A nanobody against a bacterial XRE family transcriptional regulator

An aspartate on a helix, with an isoleucine one turn before it and a leucine one turn after, gives this site its character: a negative charge in the middle of a hydrophobic strip. The target is a bacterial XRE family transcriptional regulator, possibly a single domain of it, and the binder is a nanobody. All structures and effects described here are computed predictions, plausible but unverified by experiment.

Target sequence: MTAAAAAPASQAEEFNPDPGALLDAVTKHLNLKNDAALARALEFAPPVISKIRHSKLPVGAMALIRMHEVSGIEIKDLRALMGDRRKHFRGQASE

Starting nanobody: DVQLQASGGGSVQAGGSLRLSCVASQNISDFVELGWYRQVPGSQRERVALIFQDVTVYAGSVEGRFTISRDNAKNSIYLQMNNLKPEDSAVYYCRARSDNDYWGQGTQVTVSS

Predicted structure:
Amino acid sequence: MTAAAAAPASQAEEFNPDPGALLDAVTKHLNLKNDAALARALEFAPPVISKIRHSKLPVGAMALIRMHEVSGIEIKDLRALMGDRRKHFRGQASE
Amino acid sequence: DVQLQASGGGSVQAGGSLRLSCVASQNISDFVELGWYRQVPGSQRERVALIFQDVTVYAGSVEGRFTISRDNAKNSIYLQMNNLKPEDSAVYYCRARSDNDYWGQGTQVTVSS
Repeated sequence: MTAAAAAPASQAEEFNPDPGALLDAVTKHLNLKNDAALARALEFAPPVISKIRHSKLPVGAMALIRMHEVSGIEIKDLRALMGDRRKHFRGQASE
Repeated sequence: DVQLQASGGGSVQAGGSLRLSCVASQNISDFVELGWYRQVPGSQRERVALIFQDVTVYAGSVEGRFTISRDNAKNSIYLQMNNLKPEDSAVYYCRARSDNDYWGQGTQVTVSS
């Protein structure tokens, strides 16, 4: 998908979402051993983490809030880790 | 304005190694995330490795073969790539993110079988 667009610099910095990067970063930040330990820390049933890792369940607001509460990592950074650049973020004039 | 300059790419046979470097124009300790991404023509950039605060995270396809590191004194981040495979061929971009998001201009890695 590299069709040239009008005027603005063509800079598609889109990433494929990568929930694995988010899960691994949070797990390592908390010095936990594996997905099962992460699930216990976040108070999620074990299948939830596996489903998120394999993109069968999206990382929802609840998951981000729990990760923030447990890890102290800011929500904006959690979203950046998984590649989520949704437009609902307060207007950030890029450059 | 932060500038990132990536280097170290080149051509190598499968099984070989390369070390990429990325030099920043300001202290890299100012960034929340440092990383390497790669892109093949016609595809989106994909995350290869990142340093977020004190932890490192790798894409599954490179774990065990690639190592990201940093040297704050030299304002540099590195990607050591071992046991290279043809599917690792891509343009590799370094990234530094805080409130703003900065990218290097890329360095080509070509792995032939």

Numbering runs sequentially along each chain, without an antibody numbering scheme. Every mutation is in the binder, and each mutant is built from and compared with the current lead, initially the starting nanobody.

1. Q53D changes a CDR2 glutamine that hydrogen bonds to the target's His29. Our model estimates that it greatly diminishes binding. No reliable pose emerges, so the new contacts are unknown. Aspartate is shorter and charged, and may be unable to reach the histidine as the neutral amide does.

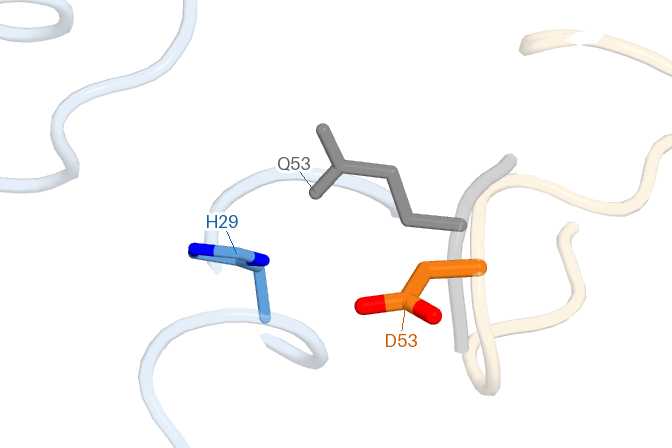
Q53D near His29, with the mutant laid onto the earlier pose, the old side chain in gray, the new one in orange and target residues in blue. Throughout, dashed lines are the polar contacts of just the one model drawn; the text counts only contacts that most of the models share.

2. D99S replaces a CDR3 aspartate that forms a salt bridge with the target's Lys76. The predicted outcome is a large loss of binding, with no dependable placement of the nanobody. Serine cannot supply the charge, which suggests that the starting pose leans on this ion pair.

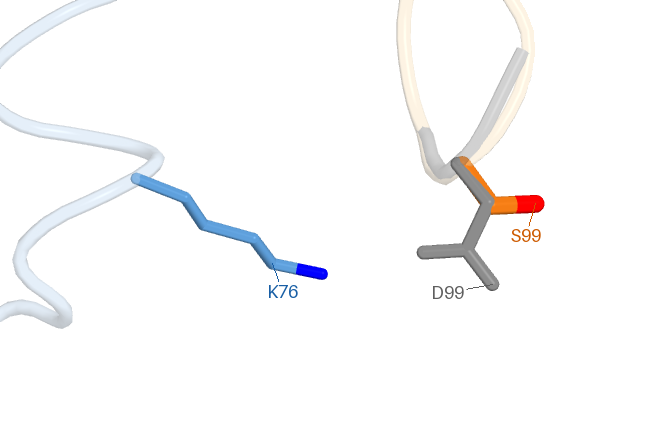
D99S near the target's Lys76, with the mutant overlaid on the earlier pose.

3. V32L/L50P/T56R/D99S touches all three CDRs. In the lead, Val32 grazes the target's Asp77, Leu50 rests on Leu81, Thr56 makes a backbone hydrogen bond to Lys28, and Asp99 pairs with Lys76. Against the current lead, predicted binding is judged far worse, and the pose is uncertain. D99S is already damaging alone, so we learn little about the others, although proline could well distort the strand at position 50.

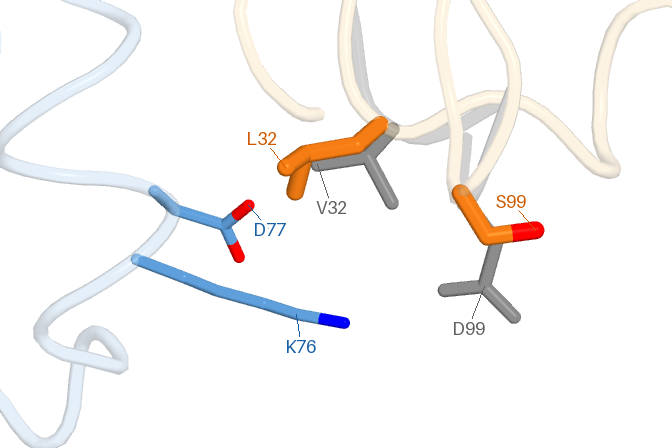
V32L and D99S near the target's Lys76 and Asp77, superposed on the earlier pose.

4. F52I removes the CDR2 ring that lies across the target's Ile73, Asp77 and Leu81. Our model estimates a sharp drop in binding and cannot settle on a pose. Isoleucine is still hydrophobic, but its branched side chain probably cannot cover the strip as a flat ring does.

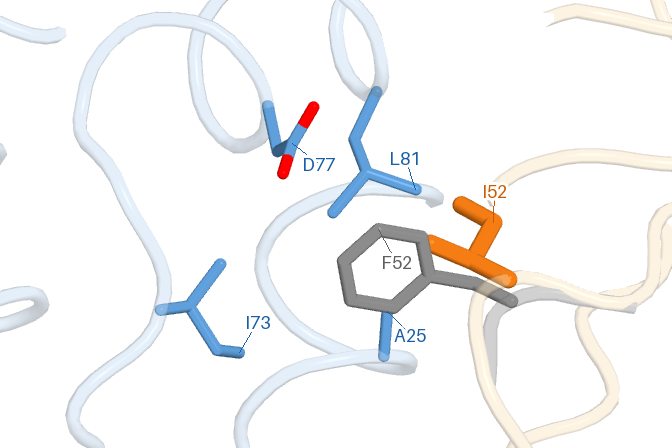
F52I laid onto the earlier pose, with the target's Ala25, Ile73, Asp77 and Leu81.

5. T56W puts an indole where the binder's threonine contacts the target's Lys28 through a backbone hydrogen bond. The computed outcome is a large loss of binding, without a trustworthy pose. A backbone bond need not depend on the side chain, so the contact alone does not explain this; the bulky ring may disturb the shape of CDR2.

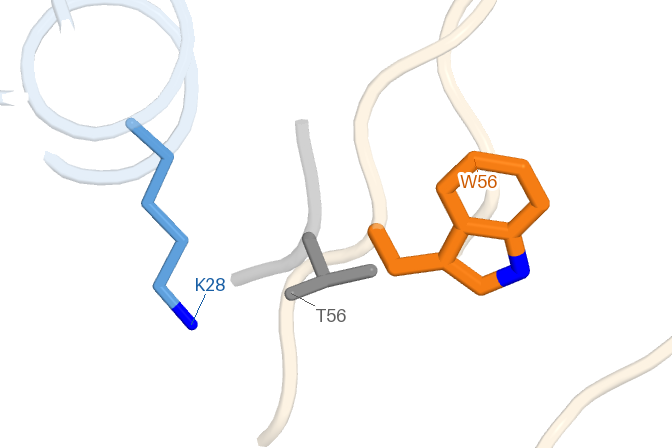
T56W beside the target's Lys28.

6. V57P/R97W/D99E/D101N alters a valine lying against the target's Ala21, Asp24 and Ala25, along with the charged face of CDR3. There Arg97 pairs with the target's Asp77 and leans on Ala80, Asp99 pairs with Lys76, and Asp101 with Arg85. Predicted binding is judged far worse than the lead's, and no convincing complex forms. Lost charges or a proline in CDR2 could be responsible, but we cannot separate them.

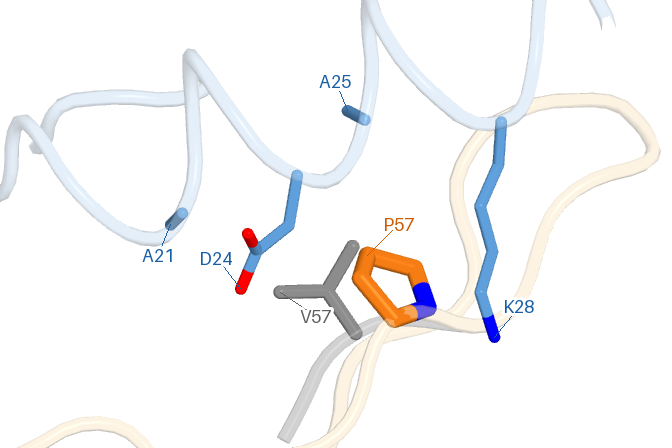
V57P with the target's Ala21, Asp24, Ala25 and Lys28.

7. F52Y adds a hydroxyl to the binder ring that covers the target's Ile73, Asp77 and Leu81. Our model estimates that binding is greatly diminished, and the pose is again unresolved. A hydroxyl needs room and a partner, and in this lead it may lack them, perhaps because the binder's Arg97 already engages Asp77.

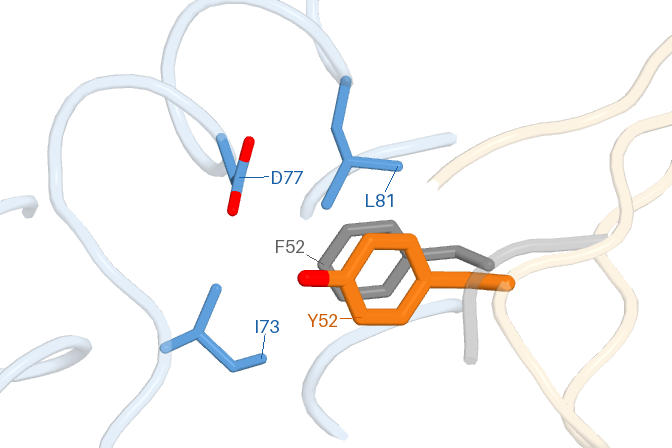
F52Y overlaid on the earlier pose, with the target's Ile73, Asp77 and Leu81.

8. R97N shortens and neutralizes the CDR3 arginine that pairs with the target's Asp77 and touches Ala80. The predicted outcome is a large gain in binding, and this mutant becomes the current lead. Asn97 hydrogen bonds to the backbone of the target's Ala80 and to Arg85. The nanobody shifts, bringing its Val32 against Asp77, Glu33 against Leu81 and Phe52 against Ala25, while giving up the contact of its Leu50 with Leu81 and the salt bridge of its Asp99 to Lys76. The compact amide probably lets the binder seat better on the helix, and it avoids placing a positive charge near the target's Arg85. A salt bridge is evidently not always the best use of a position.

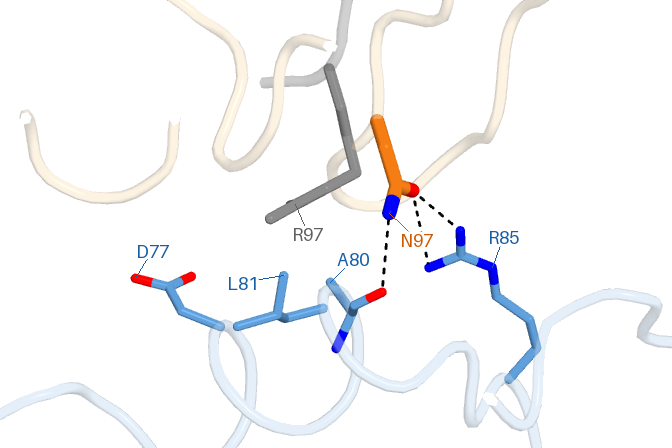
R97N with the target's Asp77, Ala80, Leu81 and Arg85.

9. T56E introduces an acid at the binder position whose backbone bonds to the target's Lys28. Scored against the current lead, its predicted binding is about equivalent, and the lead stays. The backbone bond survives, and a shift in pose brings the binder's Gln53 against the target's Ile73. No salt bridge to the lysine appears, which may be why the charge buys nothing.

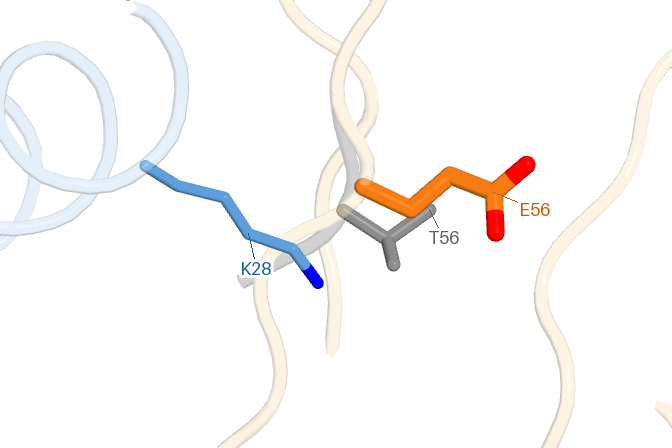
T56E next to the target's Lys28.

10. D101S removes the CDR3 carboxylate paired with the target's Arg85. Our model estimates that it leaves binding essentially unchanged, so it is not adopted. Ser101 only brushes the arginine. This ion pair with a target loop seems to contribute little overall, as is common when charges are exposed to water.

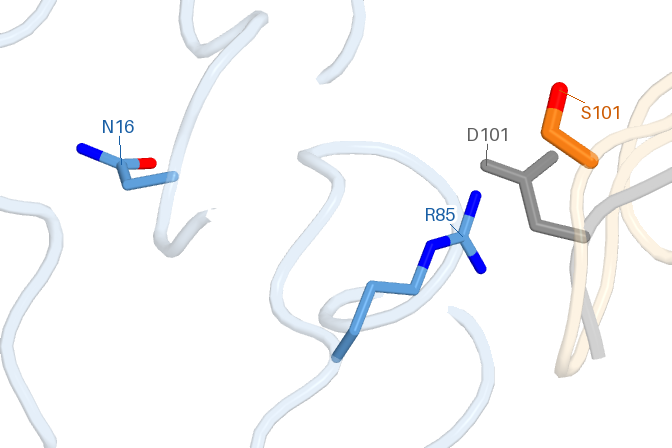
D101S with the target's Asn16 and Arg85.

11. F52V shrinks the binder's phenylalanine, which now touches the target's Ala25 as well as Ile73, Asp77 and Leu81. The computed outcome is a severe loss of binding, with no credible pose. As with isoleucine, a branched aliphatic side chain appears too small to span this surface.

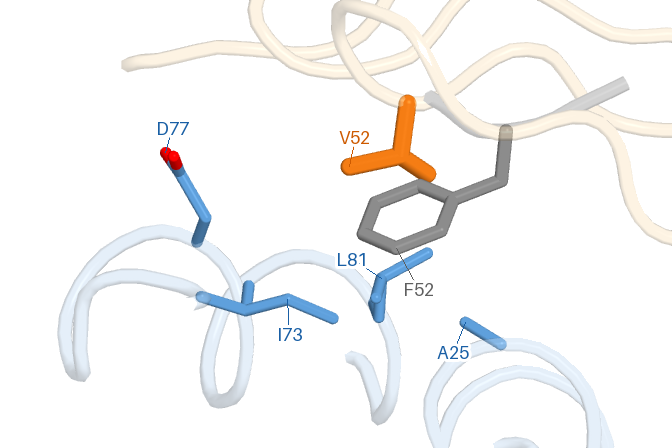
F52V with the target's Ala25, Ile73, Asp77 and Leu81.

12. E33S/F52Y/T56K/S98G changes Glu33, which lies on the target's Leu81, and Phe52 on the hydrophobic strip, together with Thr56 and Ser98, which make backbone hydrogen bonds to Lys28 and Arg85 respectively. Predicted binding is judged worse than that of the lead. Tyr52 leaves Ala25 but keeps the strip and hydrogen bonds to Asp77, while Ser33, Lys56 and Gly98 make only glancing contacts. In the shifted pose, the binder's Arg47 gains a salt bridge to the target's Asp24 and its Leu50 regains Leu81, but its Asp101 loses Arg85. Losing both backbone bonds may outweigh the gains, though no single mutation can be blamed.

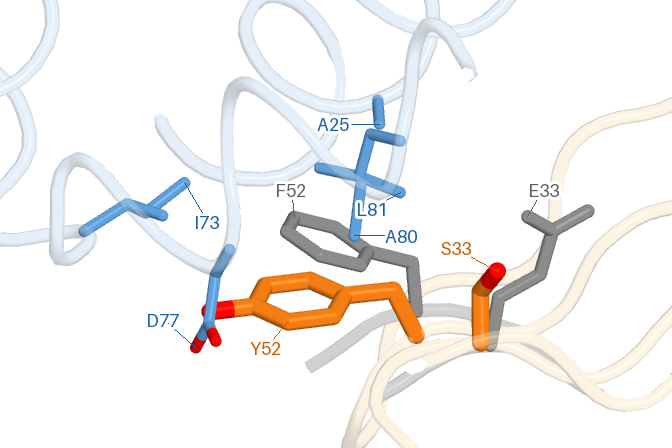
F52Y and E33S with the target's Ala25, Ile73, Asp77, Ala80 and Leu81.

13. E33A/L34F/F52Y/D99E again changes the binder's Glu33 and Phe52, both touching the target's Leu81, along with Leu34, which has no steady target contact, and Asp99, which now only skims Arg85. Our model estimates that the combination boosts binding, and all four mutations pass into the new lead. Tyr52 covers the strip and hydrogen bonds to Asp77; Ala33 grazes Leu81, Glu99 grazes Asp84, and Phe34 stays out of contact. As the pose moves, the framework engages: Tyr37 hydrogen bonds to the target's Asp18, and Arg47 bonds to the Gly20 backbone and pairs with Asp24. The binder's Arg95 also escapes the like charge of Arg85, although its Asn97 loses the bond to that arginine and its Val57 leaves Ala25. These rearrangements plausibly explain the gain, but tyrosine cannot take the credit, having also appeared in two mutants that fared worse.

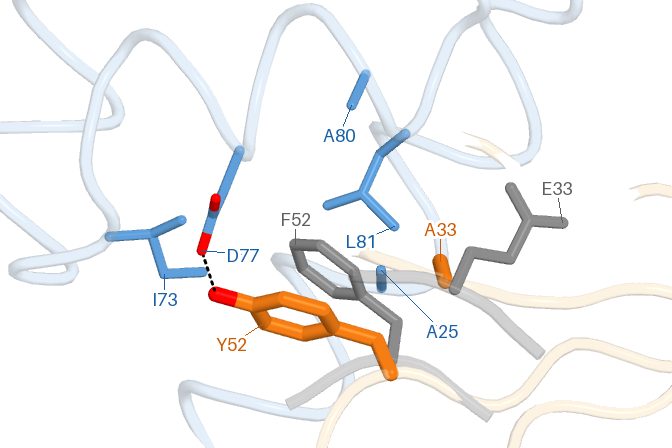
F52Y and E33A with the target's Ala25, Ile73, Asp77, Ala80 and Leu81.

14. N97D swaps an amide for a carboxylate where the binder rests on the target's Ala80 and hydrogen bonds to its backbone. The predicted outcome is a loss of binding. The pose shifts and Asp97 retains only a faint contact with Ala80. The likely explanation is that asparagine donates a hydrogen bond to the backbone carbonyl, which an ionized aspartate cannot do.

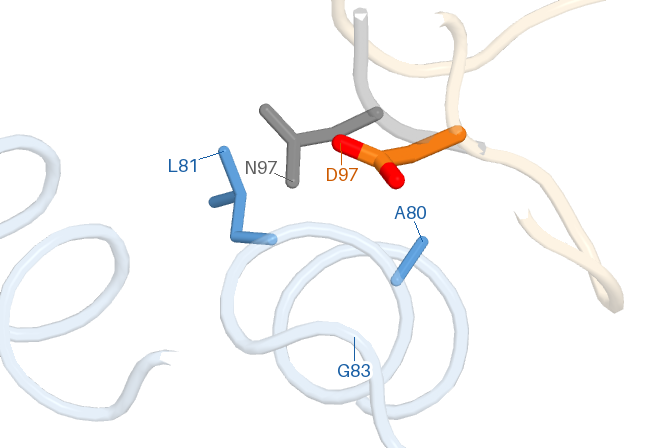
N97D with the target's Ala80, Leu81 and Gly83.

15. D101S is made in a lead whose Asp101 no longer pairs with the target's Arg85 and merely brushes Ala80 and Gly83. Against that lead, predicted binding is judged better, and the mutation is carried forward. The pose adjusts, leaving Ser101 in light contact with the target's Ala12. No new bond at this position explains the gain. Removing an unpartnered charge may be the benefit, which would fit the neutral result in mutant 10, where the aspartate had a partner.

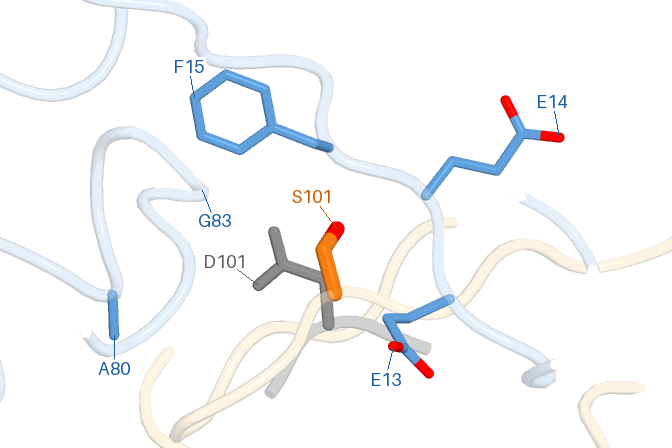
D101S with the target's Glu13, Glu14, Phe15, Ala80 and Gly83.

16. Y52W/V57A/N100W/S101D changes the tyrosine that covers the strip and bonds to the target's Asp77, and the valine lying on Asp24 and Lys28. In CDR3, Asn100 and Ser101 only skim the target's Arg85 and Ala12 respectively. Our model estimates that the set diminishes binding. Trp52 touches His29, Ile73 and Leu81 but abandons Asp77, and the shifted binder loses the backbone bond from Thr56 to Lys28. Ala57 keeps the valine's partners, Trp100 lies against Arg85, and Asp101 pairs with that arginine. The additions at Arg85 apparently fail to repay what CDR2 gives up.

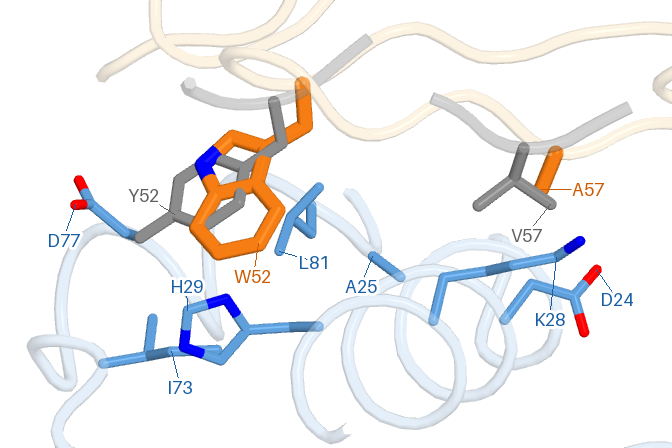
Y52W and V57A with the target's Asp24, Ala25, Lys28, His29, Ile73, Asp77 and Leu81.

17. L50Y/V57S/N100S/Y102L alters Leu50, which sits on the target's Ala21 and Leu81, and Val57, on Asp24 and Lys28, plus Asn100 and Tyr102, which lightly touch Arg85 and Ala12 respectively. The computed outcome is a loss of binding. Tyr50 keeps the leucine's partners and adds a hydrogen bond to the Leu81 backbone, but Ser57 holds only Lys28, and Ser100 and Leu102 make no lasting contact. With the change in pose, the binder's Tyr52 parts from the target's Asp77 and its Val55 from His29. The larger residue at 50 may displace its neighbour at 52, although this mutant does not isolate that effect.

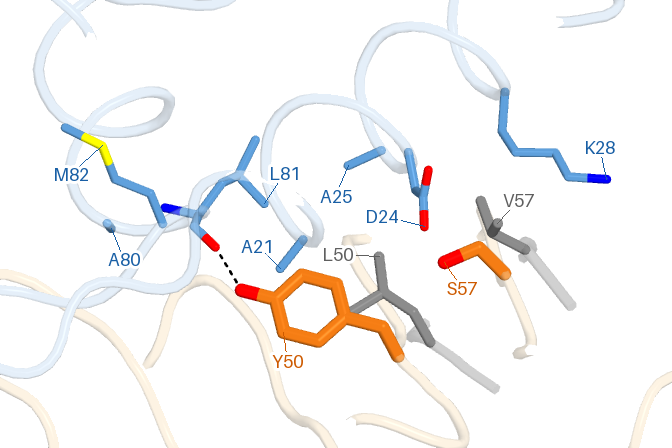
L50Y and V57S with the target's Ala21, Asp24, Ala25, Lys28, Ala80, Leu81 and Met82.

The best design overall is mutant 15, which carries E33A/L34F/F52Y/R97N/D99E/D101S. It is predicted to bind far better than the starting nanobody, with a confidently modelled interface.

Final nanobody: DVQLQASGGGSVQAGGSLRLSCVASQNISDFVAFGWYRQVPGSQRERVALIYQDVTVYAGSVEGRFTISRDNAKNSIYLQMNNLKPEDSAVYYCRANSENSYWGQGTQVTVSS

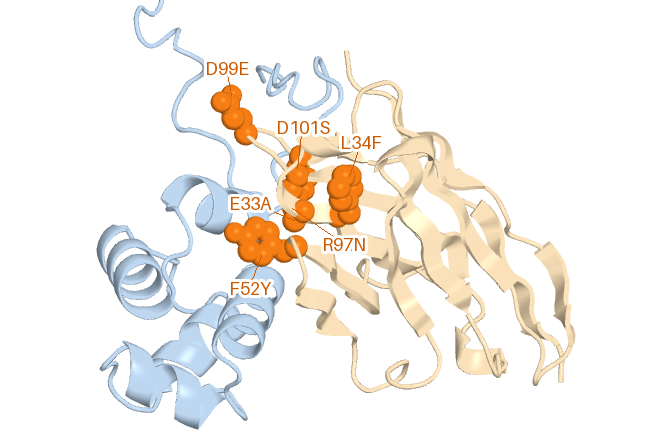
The final complex, with the target in pale blue, the binder in pale orange and the side chains that differ from the start as orange spheres.

The predictions favor a binder that covers the target's Ile73, Asp77 and Leu81 with a six-membered aromatic ring at position 52: phenylalanine or, when the surrounding residues allow its bond to Asp77, tyrosine. At position 97 they favor a small neutral hydrogen bond donor for the backbone of Ala80, and asparagine there gives the clearest gain from a single mutation. Around these, the binder's Val32, Leu50, Val55 and Val57 provide modest hydrophobic side chains against the two helices, and the backbone of its Thr56 holds the target's Lys28. Its framework Tyr37 and Arg47 supply a hydroxyl and a positive charge to the target's acidic Asp18 and Asp24, while its Arg95 bonds to the Asn16 backbone.

The predictions disfavor isoleucine or valine at binder position 52, arginine or aspartate at 97, and an unpaired acid at 101. In the starting pose they also disfavor aspartate at 53, tryptophan at 56 and serine at 99. Salt bridges to the target's Lys76 and Arg85 are dispensable in the final pose, and the modelled results argue against chasing new contacts at the expense of the hold CDR2 has on Asp77 and Lys28.